Researcher: A methionine lies on one of the target's helices, beside a run of strand residues. What protein does it belong to, and what is the binder?

The target sequence: MEKINFYLINASIVPDIYKKVITAKSLLASGKAKSASQAAKMADISRSAYYKYKDAIFEYHGDDSSDTATINAKLMDNAGVLSSLMNELYKAGANVLSVNQSVPIHSVADVSVTVQIAEMTATKQELLNSIKEIDGVNSVVLS

The starting binder: SPSRLSKRTFYELQNQFGQVGGEALQAAGASRKDISAFKIGLVAAFDEILRGRGVAALRALLERFRKYLSPEEYEELRRVIEELARAQ

In silico complex, binder last:
Amino acid sequence: MEKINFYLINASIVPDIYKKVITAKSLLASGKAKSASQAAKMADISRSAYYKYKDAIFEYHGDDSSDTATINAKLMDNAGVLSSLMNELYKAGANVLSVNQSVPIHSVADVSVTVQIAEMTATKQELLNSIKEIDGVNSVVLS
Amino acid sequence: SPSRLSKRTFYELQNQFGQVGGEALQAAGASRKDISAFKIGLVAAFDEILRGRGVAALRALLERFRKYLSPEEYEELRRVIEELARAQ
């Protein structure tokens, strides 16, 4: 039996029905939908469309390890410090994937922010320099 | 100071809100830009609470992203907001 060959298609031209199939698959996997019929209904497609495409359409994210970065920072426990850091990420064109902040110890919190950098308009060094300028950032490294 | 929560509880609620909301948005197929906007808005909304300006920004954030949430996820996050509001 011959394996199915896959094509990569720019998401901007993908017909909505395929995007809805991907949504229905996500709803089922997360448990938000309890059945394929419910997932299809929630995604505004027929059950027949869902079964026709569910094993043929997938999201492609590329090499996520090459397109992501983790910012590790030690921040003072002051209002505005973390929000200022997040604003610099927004201005740089980074997409925030996760944020974790520890409970402060001696008024310093460890913060880990994972970002997608593929569409970033600033360089990594420009971003680091901007973050270092924020009042209350004790240290920051990017890995 | 308008907040009477321990620092530990405050940051734990912030992390809980972000985790539950972020996972829900991803599972619902929200775009990466929408997920990013949620996480950035969350930090800003918790900063408003830390500054003593109440929970209005956090309520607005929850309603903005409500379409991505199951009823159970929405109620869980609403209860977090109520807990924060009572501590004012």

Modeller: The target is an ACT domain protein from Bacillota, and that methionine is its Met86. The binder is a helical miniprotein of 88 residues. Every structure and outcome here is a computed prediction, with no assay behind it.

Researcher: The first candidate changes binder Ala27 to Asn in helix 1 and Val43 to Met in helix 2. Is the predicted effect on affinity positive, negative or null?

Modeller: Strongly negative. Asn27 only grazes target Ser30. Val43 rests against target Leu82, Ser83 and Met86, while the longer methionine trades Ser83 for Val99. The pair doesn't show which substitution is responsible.

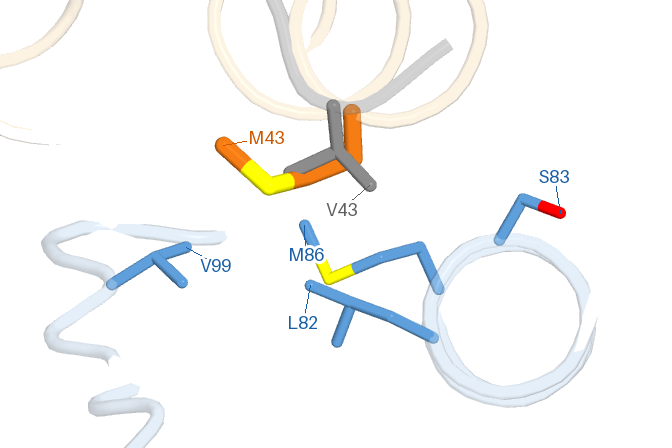
Val43 to Met beside target Leu82, Ser83, Met86 and Val99, with the old side chain gray, the new one orange and target residues blue. Dashes in these pictures mark polar contacts in a single prediction; the description keeps to bonds found in a majority of the models.

Researcher: With Asp47 to Ile in helix 2 and Leu69 to Glu in a loop, is the modelled binder stronger or weaker?

Modeller: Much weaker, with no reliable placement. Asp47 touches target Ala79 and hydrogen-bonds to the Gly80 backbone, which isoleucine's side chain cannot do. Leu69 has no steady target contact, but its replacement may also contribute.

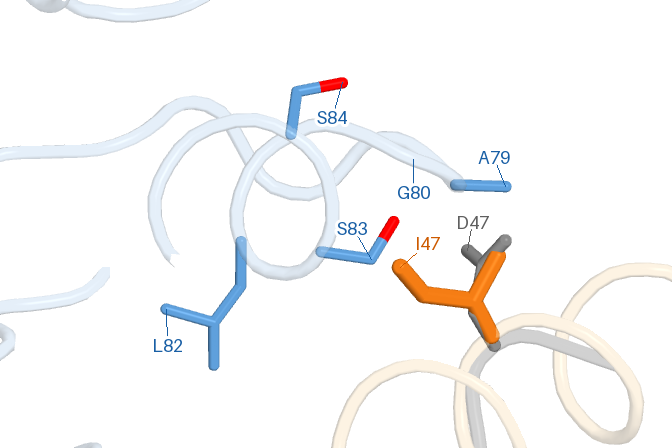
Asp47 to Ile, overlaid on the earlier pose, near target Ala79 and Gly80.

Researcher: Does Ala28 to Lys, in helix 1, improve predicted binding?

Modeller: No, it is neither better nor worse. Neither residue engages the target steadily, so the added charge apparently has no partner.

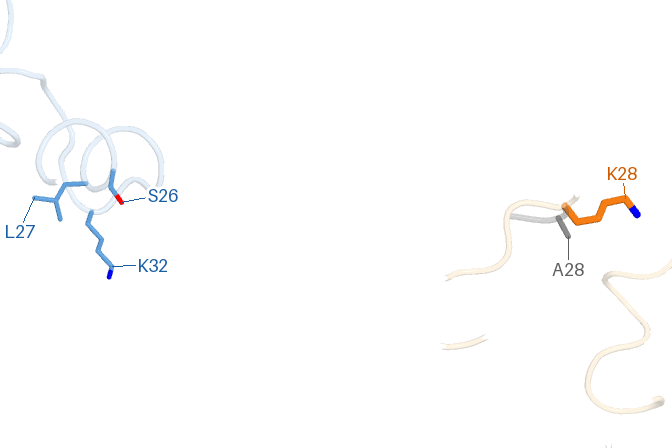
Ala28 to Lys near target Ser26, Leu27 and Lys32.

Researcher: What is the computed effect of Tyr11 to Arg, also in helix 1?

Modeller: Strongly negative, and the pose becomes uncertain. Tyrosine hydrogen-bonds to target Asp77 and lies against Gln101 and Pro104. Arginine could in principle pair with the aspartate, but probably cannot replace the broad, rigid ring.

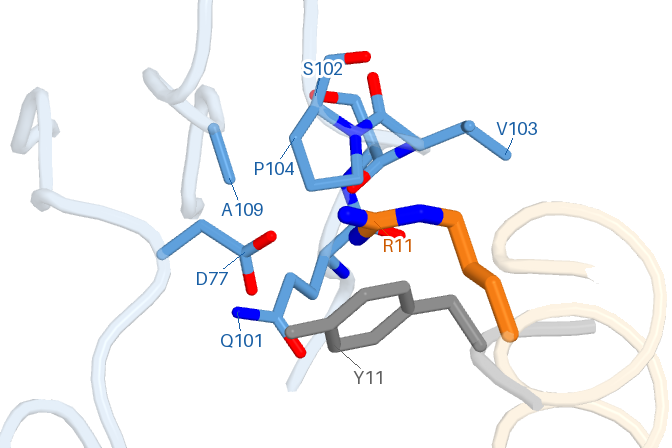
Tyr11 to Arg, overlaid on the earlier pose, near target Asp77, Gln101 and Pro104.

Researcher: Is Arg32 to His, in helix 2, expected to bind more strongly or more weakly?

Modeller: More strongly. Histidine gives up arginine's salt bridge to target Asp64, keeps the hydrogen bond to Gln116, and adds contact with Asn95 and Leu97. A shorter side chain seems to settle better against these strand residues. This becomes the best design so far.

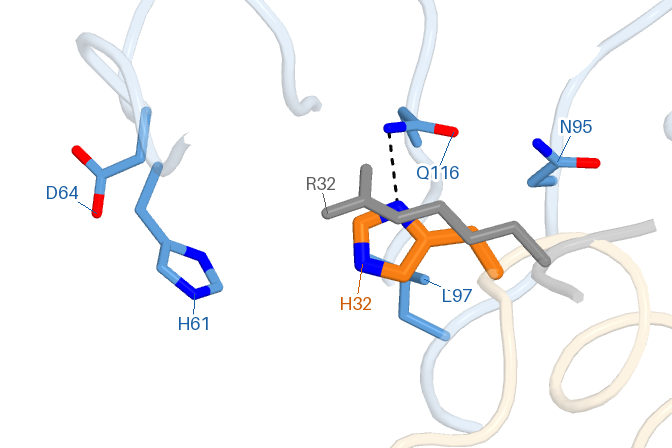
Arg32 to His among target Asp64, Asn95, Leu97 and Gln116.

Researcher: Building on that, is Glu73 to Asp in helix 4 a predicted improvement?

Modeller: No, it is about level. The shorter acid loses a salt bridge to the target's Lys32, which suggests that this pairing contributes little.

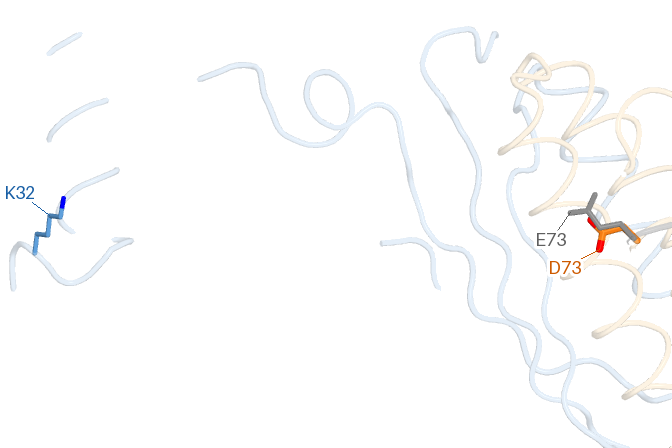
Glu73 to Asp near target Lys32.

Researcher: How does modelled affinity respond to Tyr11 to Thr together with Ser70 to Glu, in a loop?

Modeller: It falls sharply, and no dependable pose emerges. Threonine is probably too small to cover target Gln101 and Pro104 as tyrosine does. Ser70 only brushes target Lys32, though its substitution can't be cleared of blame.

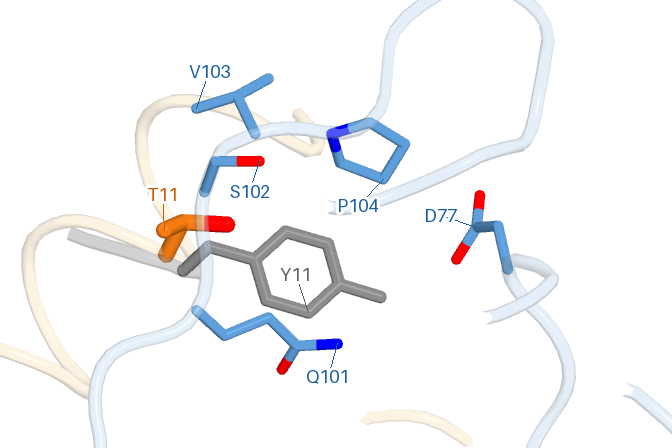
Tyr11 to Thr, overlaid on the earlier pose, near target Gln101 and Pro104.

Researcher: Do Tyr11 to His and Glu73 to Tyr give a stronger or weaker binder in the prediction?

Modeller: A far weaker one. His11 still touches target Pro104 and hydrogen-bonds to Gln101, but Tyr73 lacks the salt bridge to target Lys32, and binder His32 loses target Leu97. Since losing that bridge is tolerated with Asp73, the smaller ring at 11 is the likelier cause, though it isn't isolated.

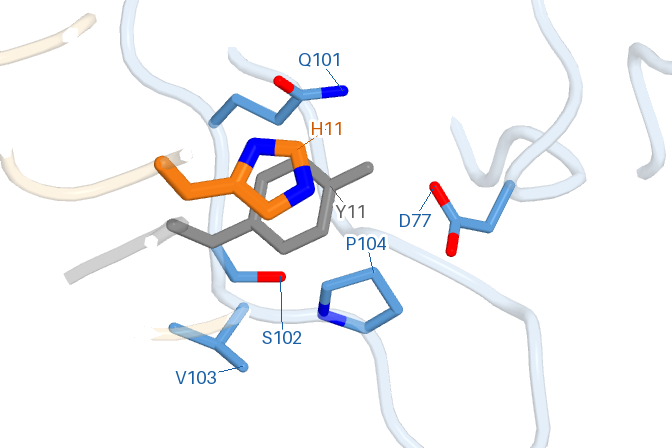
Tyr11 to His beside target Asp77, Gln101 and Pro104.

Researcher: Does Tyr11 to Met with Asn15 to Phe, both in helix 1, improve computed binding?

Modeller: No, it is a large regression, without a trustworthy pose. The pair removes both the ring lying against target Pro104 and the amide that hydrogen-bonds to the Gln101 backbone. Greasy side chains alone apparently don't satisfy this partly polar patch.

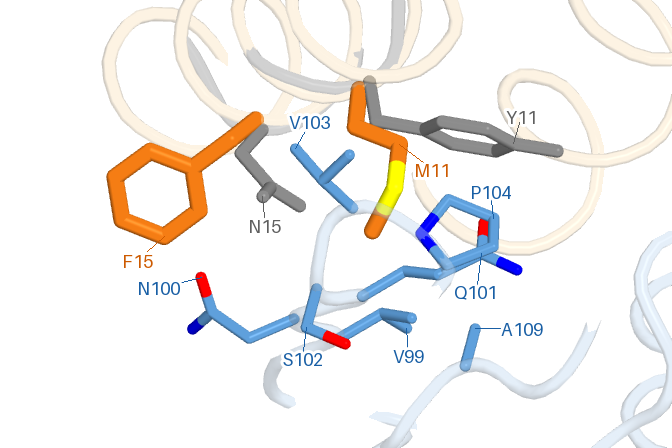
Tyr11 to Met and Asn15 to Phe, overlaid on the earlier pose, near target Gln101 and Pro104.

Researcher: For Lys39 to Ile and Leu50 to Met, both in helix 2, which way does predicted affinity move?

Modeller: Strongly upward. Lys39 touches only target Val96 in the best design so far, whereas isoleucine spans Val96, Leu97, Ser98 and Val99. Met50 meets target Ala79, as leucine does. Binder Tyr11 also gains contact with target Asp77, and Asn15 with Asn100. A branched hydrocarbon plausibly suits this largely nonpolar strand, but the credit belongs to the pair, and both carry forward.

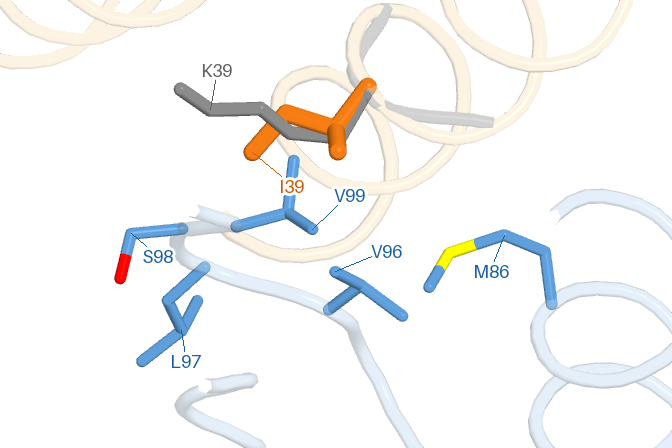
Lys39 to Ile beside target Met86 and Val96 through Val99.

Researcher: With Ile40 to Tyr and Leu42 to Ser in that same helix, is the expected binding stronger or weaker?

Modeller: Weaker. Ile40 nestles among target Met86, Tyr90 and Val96. Tyrosine keeps Met86 but exchanges the others for Asn87, perhaps because it is too bulky. Position 42 has no steady target contact either way.

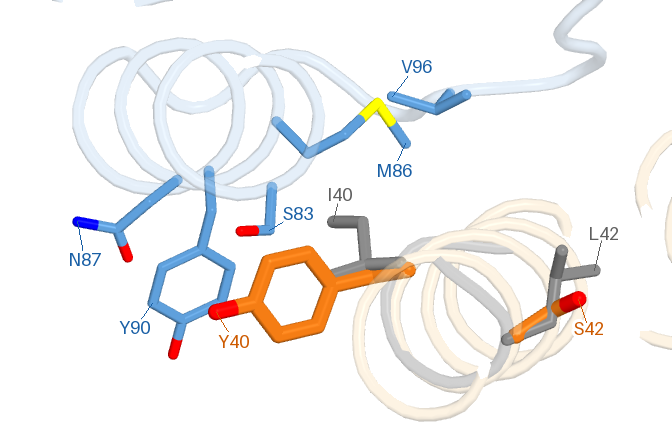
Ile40 to Tyr and Leu42 to Ser near target Met86, Asn87, Tyr90 and Val96.

Researcher: Is Ile40 to Tyr alone a predicted improvement on the best design so far?

Modeller: No, a large regression. Here tyrosine keeps isoleucine's partners and even hydrogen-bonds to the backbone of target Tyr90 and Ala94. The contacts don't explain the loss, though both candidates suggest that a compact aliphatic side chain fits better.

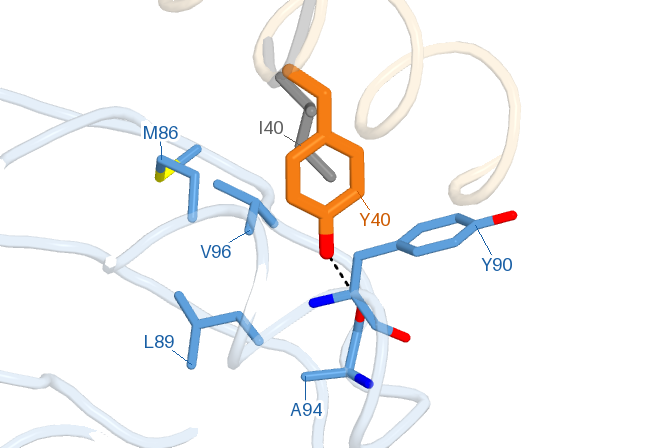
Ile40 to Tyr among target Met86, Tyr90, Ala94 and Val96.

Researcher: Is the modelled effect of Asp34 to Glu, in helix 2, positive, negative or null?

Modeller: Essentially null. The charge is unchanged, and neither acid makes steady contact with the target.

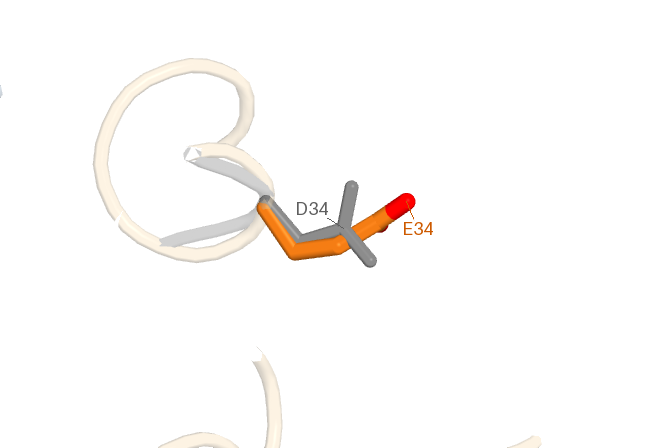
Asp34 to Glu, with no target residue close enough to draw.

Researcher: Does Gly18 to Met, in helix 1, strengthen or weaken predicted binding?

Modeller: Neither. Methionine reaches target Val99, which glycine cannot, but binder Ile39 loses that same residue and Asn15 loses target Asn100. The gain and the losses may cancel.

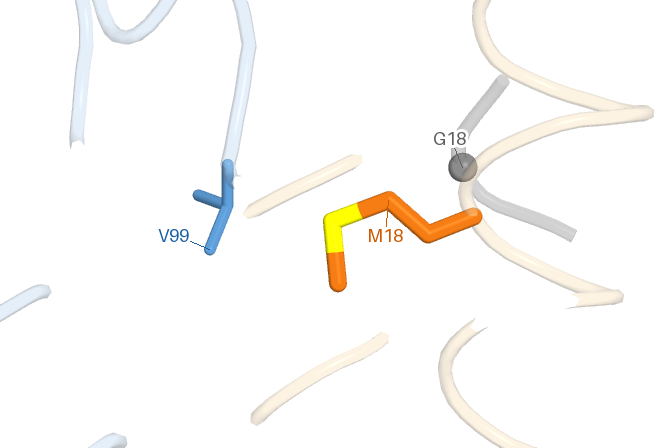
Gly18 to Met beside target Val99.

Researcher: Is Lys33 to Gln, in helix 2, expected to improve binding?

Modeller: No, it comes out about the same. Lysine's starting salt bridge to target Glu119 is already absent, leaving a slight touch on Asn95. Glutamine merely skims both, so the charge seems dispensable.

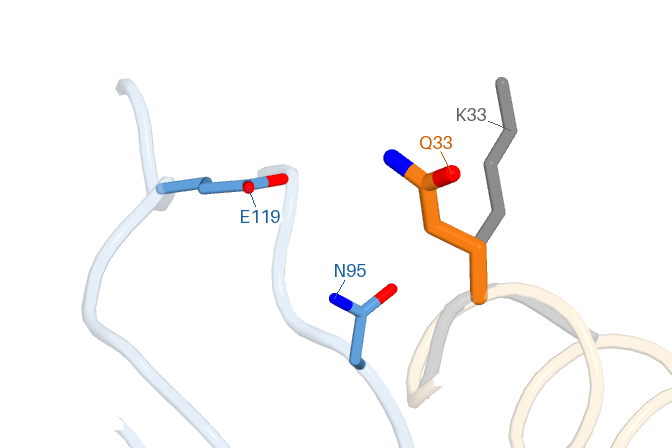
Lys33 to Gln near target Asn95 and Glu119.

Researcher: What does His32 to Glu do to computed affinity?

Modeller: Effectively nothing. Glutamate keeps the contacts with target Asn95, Leu97 and Gln116, including the hydrogen bond to Gln116. Moderate length and hydrogen bonding seem to matter more here than a ring. Histidine stays.

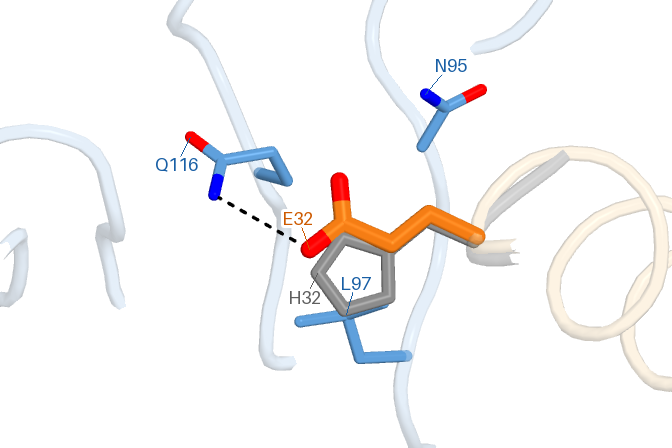
His32 to Glu beside target Asn95, Leu97 and Gln116.

Researcher: Is Val43 to Met on its own a stronger or weaker predicted binder?

Modeller: Weaker. Methionine again keeps target Leu82 and Met86 and trades Ser83 for Val99, while binder Asn15 loses target Asn100. The longer side chain may nudge the binder out of its fit.

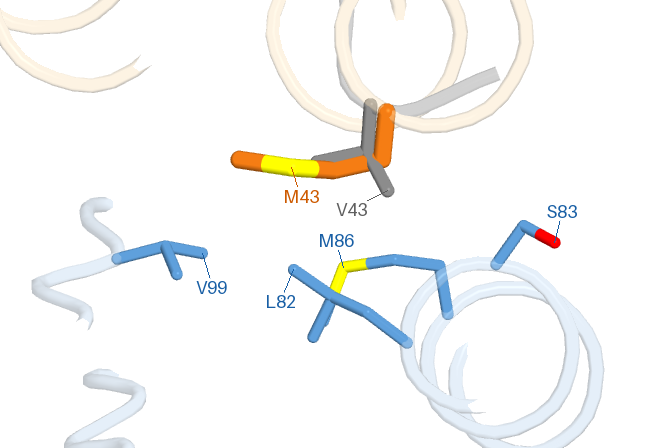
Val43 to Met among target Leu82, Ser83, Met86 and Val99.

Researcher: Do Ser36 to Asn and Val43 to Phe, both in helix 2, improve modelled binding?

Modeller: No, it is far worse, and the placement is unreliable. Ser36 sits close against target Asn95 and Val96, hydrogen-bonding to the Val96 backbone. Both substitutions add bulk where room appears scarce, and either could be responsible.

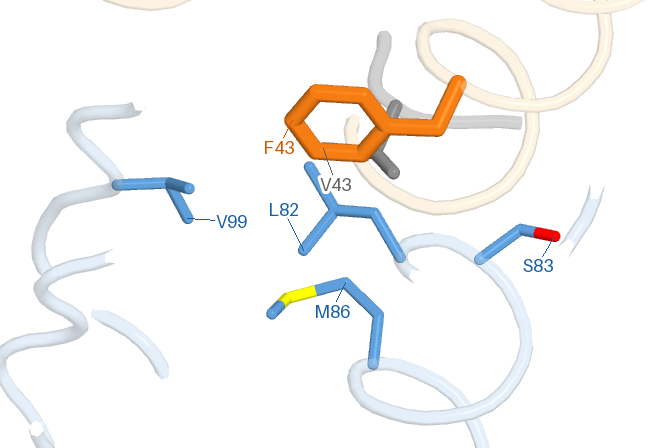
Val43 to Phe near target Leu82, Ser83, Met86 and Val99.

Researcher: What is the predicted effect of Arg8 to Lys, in helix 1?

Modeller: About null. Both lean on target Val103, probably through their hydrocarbon stems, so the type of charged tip makes little difference.

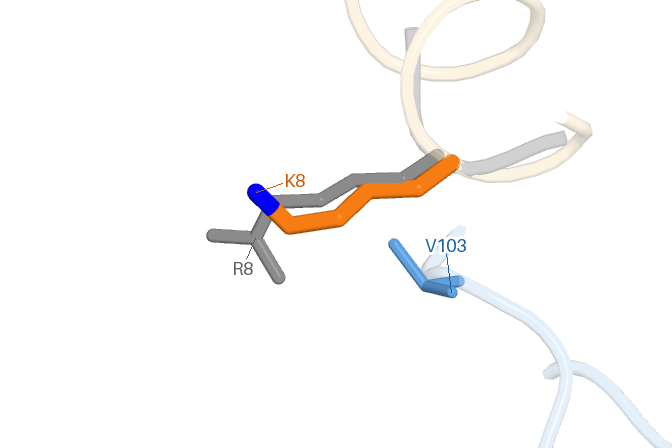
Arg8 to Lys beside target Val103.

Researcher: Which design is best overall?

Modeller: The one carrying Arg32 to His, Lys39 to Ile and Leu50 to Met. It is predicted to bind far better than the start, with a confidently modelled interface.

Its sequence: SPSRLSKRTFYELQNQFGQVGGEALQAAGASHKDISAFIIGLVAAFDEIMRGRGVAALRALLERFRKYLSPEEYEELRRVIEELARAQ

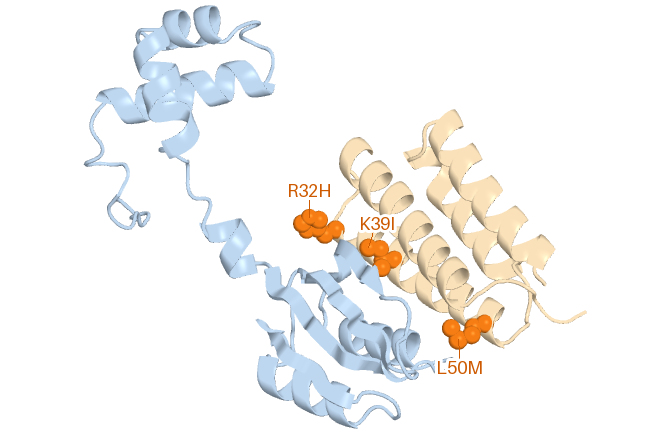
The final complex, with the target pale blue, the binder pale orange and side chains that differ from the start as orange spheres.

Researcher: So what does this target want from a binder?

Modeller: The predictions favor compact nonpolar side chains along helix 2: Ile40 and Val43 around target Met86, and Ile39 along the strand from Val96 to Val99. Ile39's support comes jointly with Met50, beside target Ala79. At binder position 32, they favor a medium-sized hydrogen-bonding residue, histidine or glutamate, over arginine.

On helix 1 they favor Tyr11, against target Asp77, Gln101 and Pro104, since every candidate replacing it fares much worse. Binder Asn15, Ser36 and Asp47 hydrogen-bond to the target's backbone and look worth keeping, though each is changed only alongside another substitution.

The predictions argue against extra bulk at binder positions 40 and 43, even when it brings new contacts, and show little to gain from the substitutions tried at the margins, such as those at 8, 28, 33 and 34.